# Nanobody design against a B30.2/SPRY domain-containing protein from Characiphysae

Target sequence: MSRLWTVGRNWTPVTLDPNTAHPKLHLSDDLTAVEKRDQISSVPDNPERFDKSWCVLGSEGFNSGTHCWDVQVGDSDYWILGLIPESVTRKGYSFWNLVWSLGYSKSRDKYWIRCPGQSVLFLTPKEKLQRVRVQLDWDRGKLTFTDLLTNTHLHTITHTFTERLLPLFWIKSDYPLRILPC

Starting nanobody, numbered sequentially rather than by an antibody scheme: QVQLVESGGGLAKPGGSLRLSCVATGTEFNGDEMGWYRQAPGKDRELVAEILVAMVNFYADSVKGRFTISRDDAKNAVYLQMSDLKSEDTAVYYCNIEGEVITGGRTVDGDYWGQGTRVTVSS

The two are predicted to dock like this:
């Protein structure tokens, strides 16, 4: 009974929403991979599209339940995985102040956690991250990042969420980020 | 062509404050990462502070708690608020902005530096 009626458990894989993608981002045909290219695509400047930051959002947002997506970050030199409130502007850079995220920069050799209103927290994983699990428990207010290569916990963000959250992906390089099949 | 203009340097006493400004002008340009470096006479240029994407700030250990970096995206500007200045902060300060120049419907990555603004801290 409870397994069949568990509302909010994500049985649908996360896919990317091309209407939100910055014009320099290229998405795979199955909407599971994203990379940045030099050419600016001929797409409209619709309100839901990022115009400055190289972001794309997941197609489905969450306001209850437990959800999980696994991301292959591979050899990408600079990436961010996170959650953004649905209501936040996607124009400019100021929305970053309202994003919960895990980021990596190869040139700085740093991993970090960002939370709204908090100082950055730097992480030192034992191994370079290849595959990251992002797990949202919206009801309990837990956002957990896990290193799938070593099966080790990276960090859990605790926050009482009050609005619909969308998966956020940012990438600077042409080595793609890929959402893995369940 | 992108041009970075620094200002706000000058003379300060120990314990004093200065605010450095750097504004990008010229060709259409989007700044992704911004920073301040400094070079004292006879020494190598060193990172002072920088802002990465997602508003992640890094500071050199020697300035943590005393300096604050910020950006104004509407002006394509980066600032360095320097407080509790010390004689070892004496240097030429250089602005760096890493970003993209927009040319003919394409972007090209660029790494731009200002000419420097001098800060002197002495009794």
């Amino acid at each position: 009974m409870s397994r069949l009626w568990t509302v909010g458990r994500n049985w649908t894989p996360v896919t990317l929403d091309p209407n939100t993608a910055h014009p320099k981002l290229h998405l795979s045909d199955d909407l599971t991979a994203v990379e940045k290219r030099d050419q600016i695509s001929s797409v409209p400047d619709n309100p839901e599209r990022f115009d400055k930051s190289w972001c794309v959002l997941g197609s489905e947002g969450f306001n209850s339940g437990t959800h999980c997506w696994d991301v292959q970050v591979g050899d990408s030199d600079y990436w961010i995985l996170g959650l953004i409130p649905e209501s936040v502007t996607r124009k400019g850079y100021s929305f970053w102040n309202l994003v919960w995220s895990l980021g990596y920069s190869k040139s700085r050799d740093k991993y970090w956690i960002r939370c709204p209103g908090q100082s950055v927290l730097f992480l030192t994983p034992k191994e370079k991250l290849q595959r990251v699990r992002v797990q949202l428990d919206w009801d309990r207010g837990k956002l957990t990042f896990t290193d799938l290569l070593t099966n080790t916990h990276l960090h859990t963000i605790t926050h009482t969420f009050t609005e619909r959250l969308l998966p956020l992906f940012w990438i600077k390089s042409d080595y793609p980020l890929r959402i893995l099949p369940c | 062509q992108v041009q970075l203009v620094e200002s706000g340097g000058g003379l300060a006493k120990p314990g004093g404050s200065l605010r450095l400004s750097c504004v990008a002008t010229g060709t259409e340009f989007n700044g992704d990462e911004m920073g301040w470096y400094r070079q004292a006479p006879g020494k190598d240029r060193e990172l002072v502070a920088e802002i990465l994407v997602a508003m992640v700030n890094f500071y050199a250990d020697s300035v943590k708690g005393r300096f604050t970096i910020s950006r104004d995206d509407a002006k394509n500007a980066v600032y360095l608020q320097m407080s509790d200045l010390k004689s070892e902060d004496t240097a030429v300060y250089y602005c760096n902005i890493e970003g993209e120049v927009i040319t003919g419907g394409r972007t090209v990555d660029g790494d731009y530096w200002g000419q420097g603004t001098r800060v002197t801290v002495s009794s």

All structures and binding effects described here were computed, not measured.

## G105R

Binder G105, in CDR3, only grazed the target's I40. For G105R, the predicted outcome was a gain of affinity, and this candidate became the incumbent. The arginine formed a backbone-to-backbone hydrogen bond with I40 and another to target S42, although binder V53 lost its bond to target Y78. Firmer anchoring to this target loop probably explained the gain.

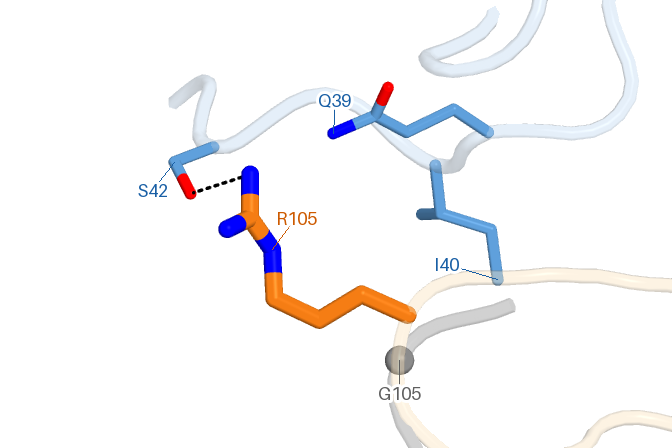
G105R beside target Q39, I40 and S42, with the old side chain gray, the new one orange and target residues blue. The close-ups each come from a single predicted structure, whose polar contacts are dashed; the text counts only contacts that most of the models share.

## D32E and F58W

In CDR1, D32 rested against target W54, while F58 in CDR2 lay on target K110 and F122. With D32E and F58W in the sequence, predicted affinity was essentially unchanged, so the incumbent stayed. The longer glutamate added a hydrogen bond to target Y93, and the tryptophan kept the same partners. The extra size brought no evident benefit.

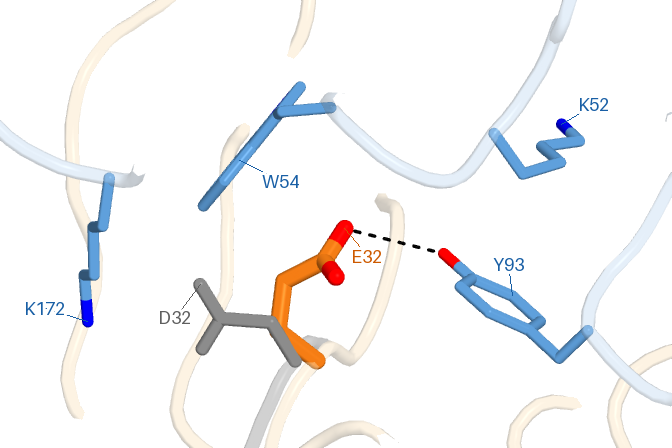
D32E with target K52, W54, Y93 and K172.

## A54F and G104D

A54 in CDR2 touched target W96, and G104 in CDR3 brushed target I40. When the binder took on A54F and G104D, its modelled engagement was preserved, and neither was kept. The phenylalanine spread across target Y78, I80, W96, W112 and W170, while the aspartate found no lasting partner. Lost bonds from binder R105 to target I40 and binder E98 to target K172 may have offset the added packing.

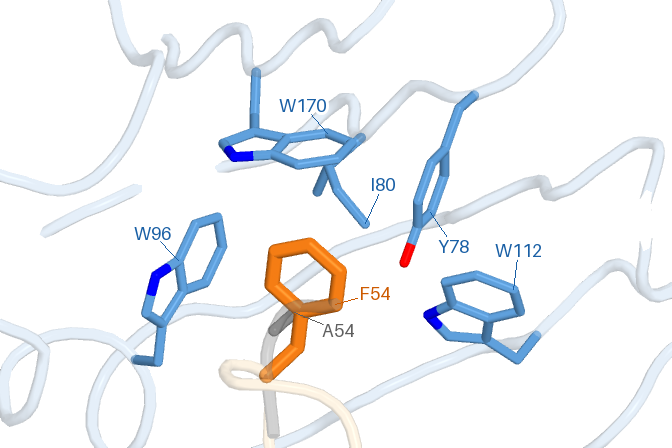
A54F among target Y78, I80, W96, W112 and W170.

## G31R and T107K

G31 in CDR1 skimmed target Y93. T107 in CDR3 lay against target K24 and I40 and hydrogen-bonded to K24 and the D38 backbone. Comparing G31R plus T107K with the incumbent, predicted binding favored the incumbent. The arginine engaged Y93, but the lysine surrendered the threonine's bonds, and binder R105 lost its backbone bond to I40. A positive charge beside K24 may have loosened CDR3.

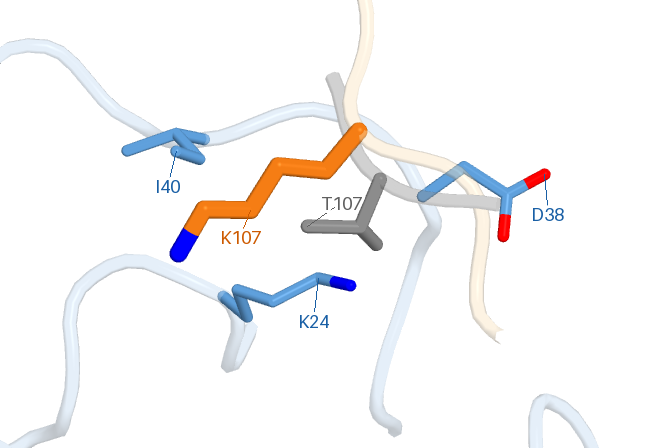
T107K near target K24, D38 and I40.

## L52F

L52 in CDR2 sat against target R108 and W112. The prediction for L52F was no real change in affinity, and the leucine stayed. The ring kept both partners and reached target F122, while binder E98 lost its salt bridge to target K172. The site appeared to accept a larger hydrophobe without rewarding it.

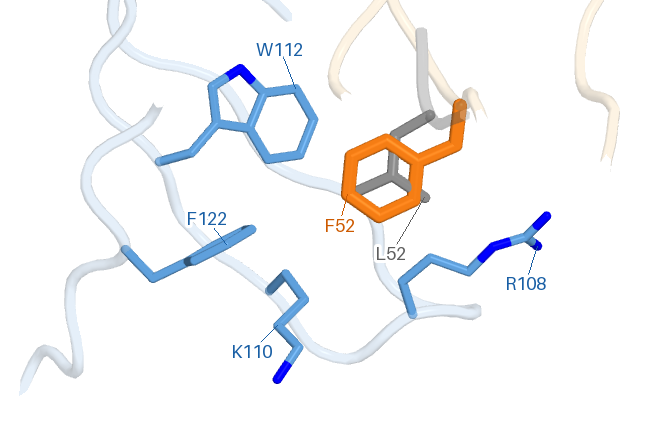
L52F with target R108, K110, W112 and F122.

## E33I, V53T, A54V and T107D

E33 in CDR1 formed a salt bridge with target R108. In CDR2, V53 touched target I80 and W170, and A54 touched W96; T107 held the target's K24, D38 and I40. Once all four were mutated, predicted affinity was far lower, and the candidate was dropped.

Binder I33 touched target Y78 but could not pair with R108, and T53 traded its hydrophobic partners for target Y93. V54 added packing, and D107 paired with K24 but released D38. Several losses plausibly combined, with none isolated.

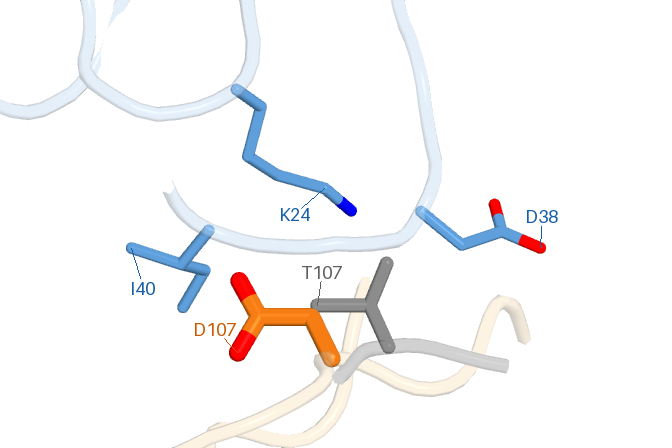
T107D beside target K24, D38 and I40.

## F58I and T107G

F58 covered target K110 and F122, while T107 bound target K24 and D38 and leaned on I40. With F58I and T107G, the binder's predicted engagement was enhanced, making this the incumbent. The isoleucine retained both partners, and the glycine bonded to K24 and D38 through its backbone alone. Binder E33 also gained a salt bridge to target K172. Backbone fit apparently sufficed at 107, though neither mutation could be credited separately.

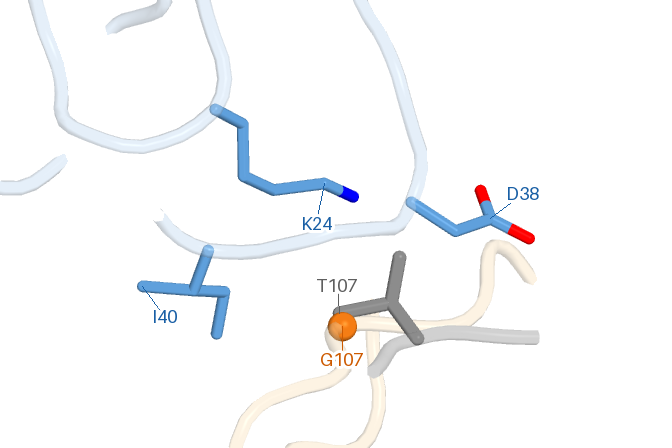
T107G with target K24, D38 and I40.

## N30G, D32E, L52F and E98L

N30 in CDR1 hydrogen-bonded to target K52, D32 touched target W54 and Y93, and L52 met target R108 and W112. E98 in CDR3 formed salt bridges with target R108 and K172. Set against this candidate, the incumbent held a large advantage in predicted binding.

The binder settled differently: G30 bonded to Y93, F52 met target S105 and W112, and E32 and L98 lacked stable contacts. Since D32E and L52F had appeared in earlier ties, suspicion fell on removing the polar groups at 30 and 98.

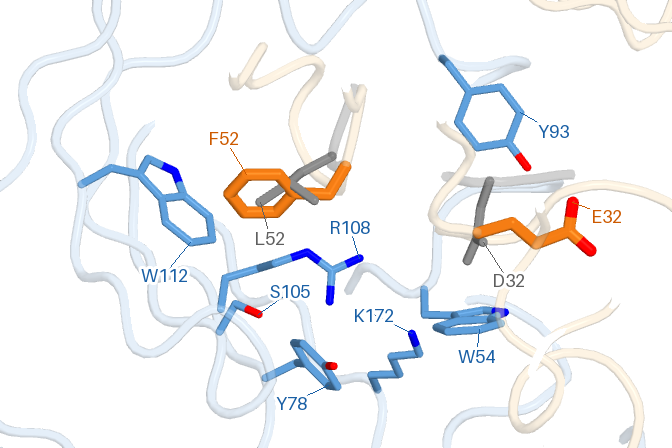
L52F and D32E with target W54, Y78, Y93, S105, R108, W112 and K172.

## L52Y and A54I

L52 lay against target R108 and W112; A54 touched target W96, with its backbone bonded to target R114. The predicted outcome was a large loss of affinity, and both mutations were discarded. The tyrosine lost W112. The isoleucine added target I80 and W170, but binder V53 lost I80 and binder V56 lost target F122. Together, the bulkier residues may have crowded CDR2 out of its close fit.

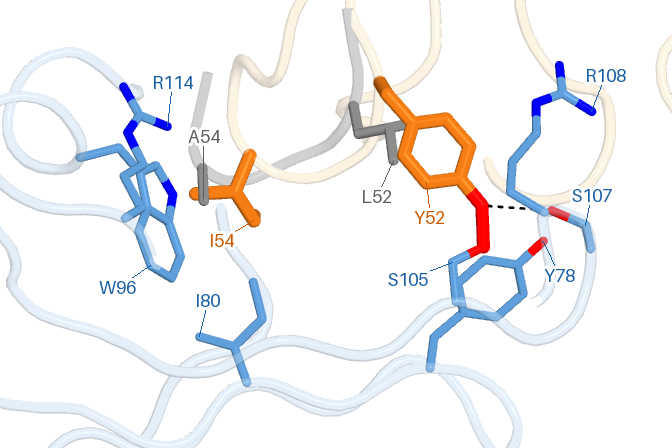
A54I and L52Y with target Y78, I80, W96, S105, S107, R108 and R114.

## N30S, A54D, E100I and R106N

N30 bonded to target K52, and A54 met target W96 and R114. In CDR3, E100 touched target W54 and paired with K24, while R106 paired with target D38. With these mutations in place, computed affinity was about the same, and none was carried forward.

Binder S30 and N106 made only faint contact, and I100 kept the packing without the charge. D54 added a hydrogen bond to target W112 and closer contact with R114, possibly compensating for the lost salt bridges.

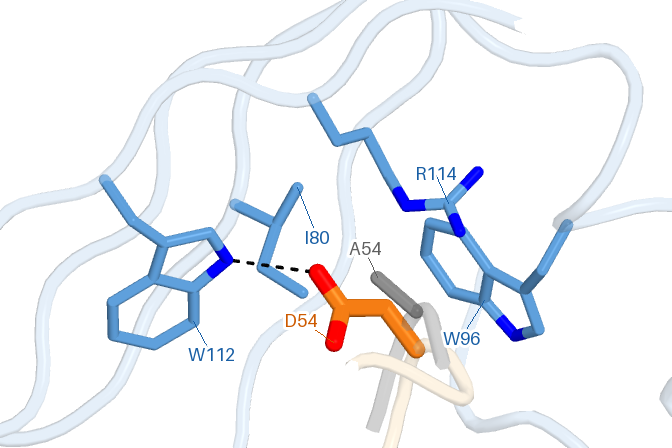
A54D among target I80, W96, W112 and R114.

## E50N and E100K

E50 in CDR2 paired with target R108, and E100 paired with target K24 while touching W54. On taking E50N and E100K, the binder was predicted to engage far more weakly, so the incumbent stood. The binder repositioned, with N50 merely resting on R108 and K100 hardly reaching target K172. Binder E33 also lost its bonds to target Y78 and R108. Removing one acid and reversing another probably clashed with this positively charged surface.

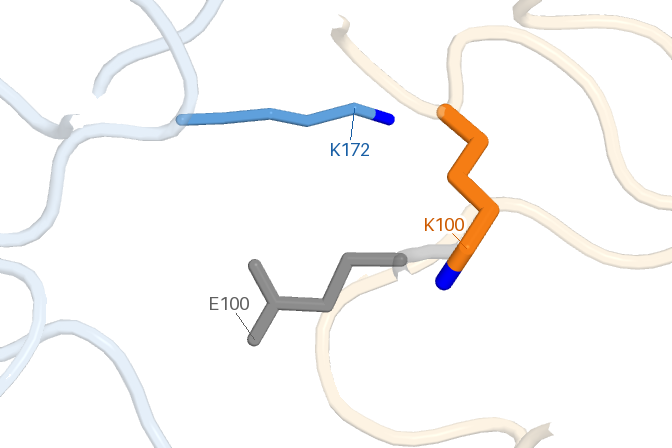
E100K near target K172, with the old binder laid onto the new pose.

## D32N, E33D, N57L and D109Y

D32 touched target W54 and Y93, and E33 bound target Y78, R108 and K172. N57 in CDR2 grazed target V120 and F122. D109 in CDR3 paired with target K36 but sat near the like-charged D38. In predicted binding, the advantage went to this candidate, which became the incumbent.

Binder N32 kept W54, D33 kept Y78 and R108, and L57 remained peripheral. Y109 gave up the salt bridge and settled against W54 and K172. Relieving repulsion while adding aromatic packing was a plausible explanation, though no mutation was isolated.

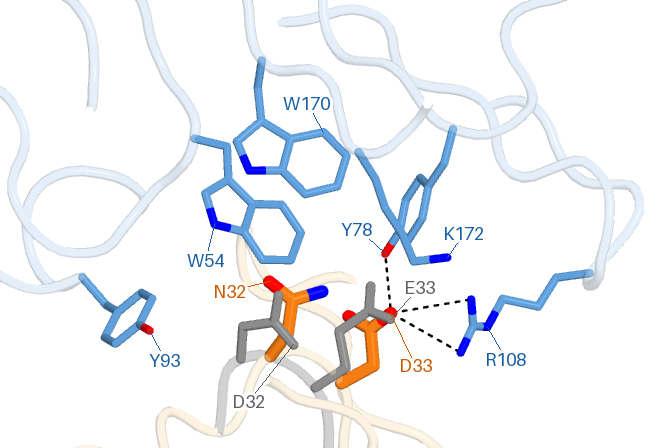
E33D and D32N with target W54, Y78, Y93, R108, W170 and K172.

## G31K, D33S, R105G and G107Q

G31 lightly touched target Y93, and D33 bound target Y78 and R108. R105 and G107 made backbone bonds to target I40 and D38, respectively. The prediction was a loss of affinity, and the incumbent remained.

Binder K31 bonded to Y93, but S33 kept only a hydrogen bond to R108. G105 disengaged, and Q107 met target K24 and I40 while losing D38. Undoing the earlier G105R gain probably contributed, alongside the missing charge at 33.

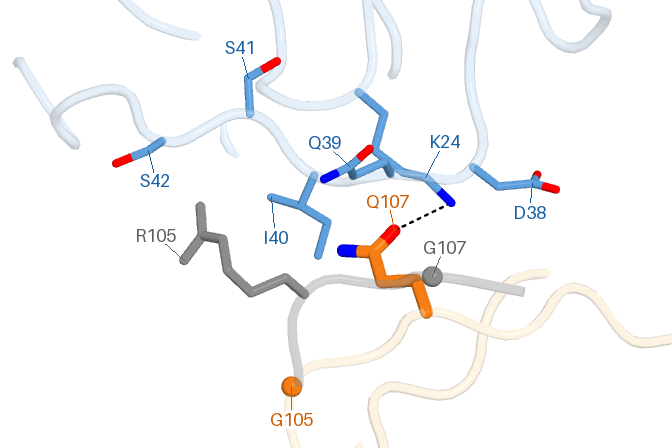
G107Q and R105G with target K24, D38, Q39, I40, S41 and S42.

## R105K and R106K

R105 held the target's I40 backbone and touched S42, while R106 paired with target D38. With both changed to lysine, predicted affinity barely moved, and the arginines stayed. K105 preserved the I40 bond and added one to target Q39, whereas K106 lost the salt bridge. This suggested that backbone pairing mattered more here than arginine itself.

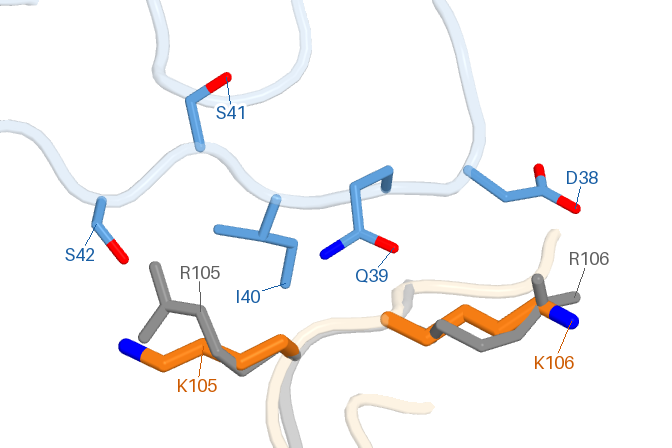
R105K and R106K along target D38, Q39, I40, S41 and S42.

## V53W

Binder V53 nestled against target Y93, W96 and W170. With V53W, modelled engagement was impaired, and the valine was retained. The tryptophan kept those partners and reached the target's K52 and S53, hydrogen-bonding to the latter, but binder N30 lost its bond to K52. The large ring may have intruded on space that CDR1 needed.

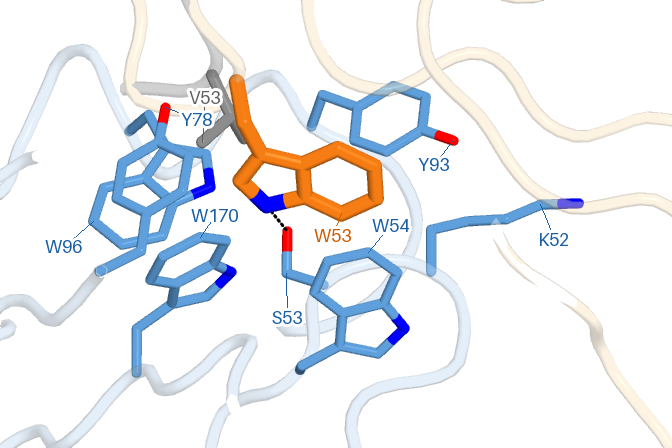
V53W among target K52, S53, W54, Y78, Y93, W96 and W170.

## E100L, R105Y, R106K and G107R

E100 paired with target K24 and K36, and R106 with target D38. R105 and G107 bonded to the backbone of target I40 and D38. Against this candidate, predicted binding strongly favored the incumbent. Binder L100, Y105 and K106 all lost stable contact, and R107 merely touched I40. Losing salt bridges and backbone bonds together probably released much of CDR3.

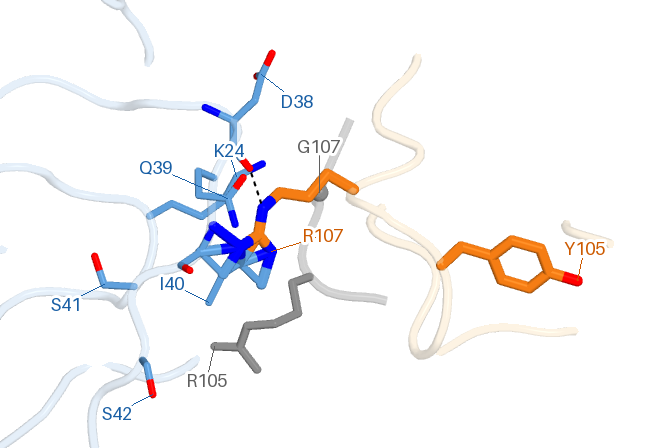
G107R and R105Y with target K24, D38, Q39, I40, S41 and S42.

## G31L and D33E

G31 brushed target Y93, and D33 bound target Y78 and R108. The predicted outcome was a loss of affinity, so neither mutation was kept. The leucine's backbone bonded to Y93, and the glutamate retained the hydrogen bond and salt bridge but packed less against R108. These small differences did not clearly explain the loss.

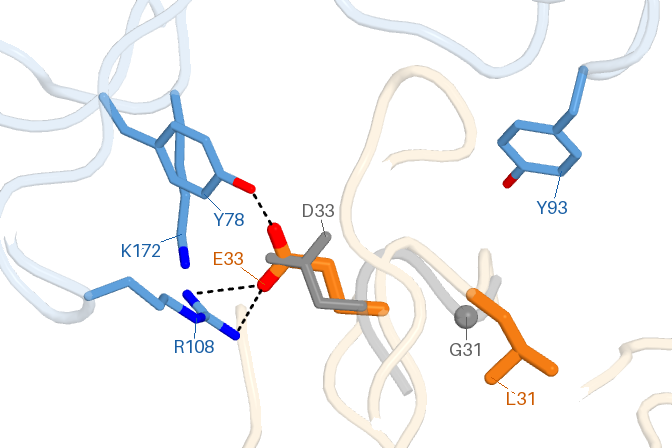
D33E and G31L with target Y78, Y93, R108 and K172.

## The final design

The best design carried D32N, E33D, N57L, F58I, G105R, T107G and D109Y. Its predicted binding was far better than the starting design's, with a confidently modelled interface.

Final sequence: QVQLVESGGGLAKPGGSLRLSCVATGTEFNGNDMGWYRQAPGKDRELVAEILVAMVLIYADSVKGRFTISRDDAKNAVYLQMSDLKSEDTAVYYCNIEGEVITGRRGVYGDYWGQGTRVTVSS

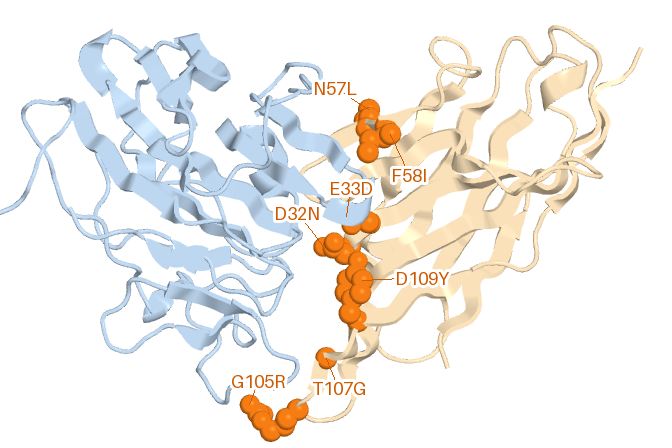
The final complex, with the target pale blue, the binder pale orange and side chains that differ from the start shown as orange spheres.

## What this target wants

The predictions favored acids at binder positions 33, 50 and 98, around target R108, with aspartate at 33 also bonding to Y78. Every candidate that removed one fared worse, although always alongside other mutations. Binder E100 paired with target K24 and K36, but isoleucine was tolerated in a candidate that preserved packing there.

On the target's aromatic patch of W96, W112, F122 and W170, the predictions favored modest hydrophobes in CDR2: L52, V53, A54, V56 and I58. Extra bulk brought no benefit, and tryptophan at 53 was unfavorable. Position 54 accepted phenylalanine or aspartate, whereas the β-branched valine and isoleucine appeared only in much poorer candidates.

Along target D38 to S42, the models favored CDR3 backbone pairing, with arginine or lysine at binder 105 and glycine at 107. Lysine, aspartate, glutamine and arginine at 107 each lost the D38 bond in poorer candidates and looked best avoided. Binder N32 and Y109 covered target W54, while N30 bonded to target K52. Every replacement of binder G31 also accompanied a predicted loss, making glycine the safer choice there.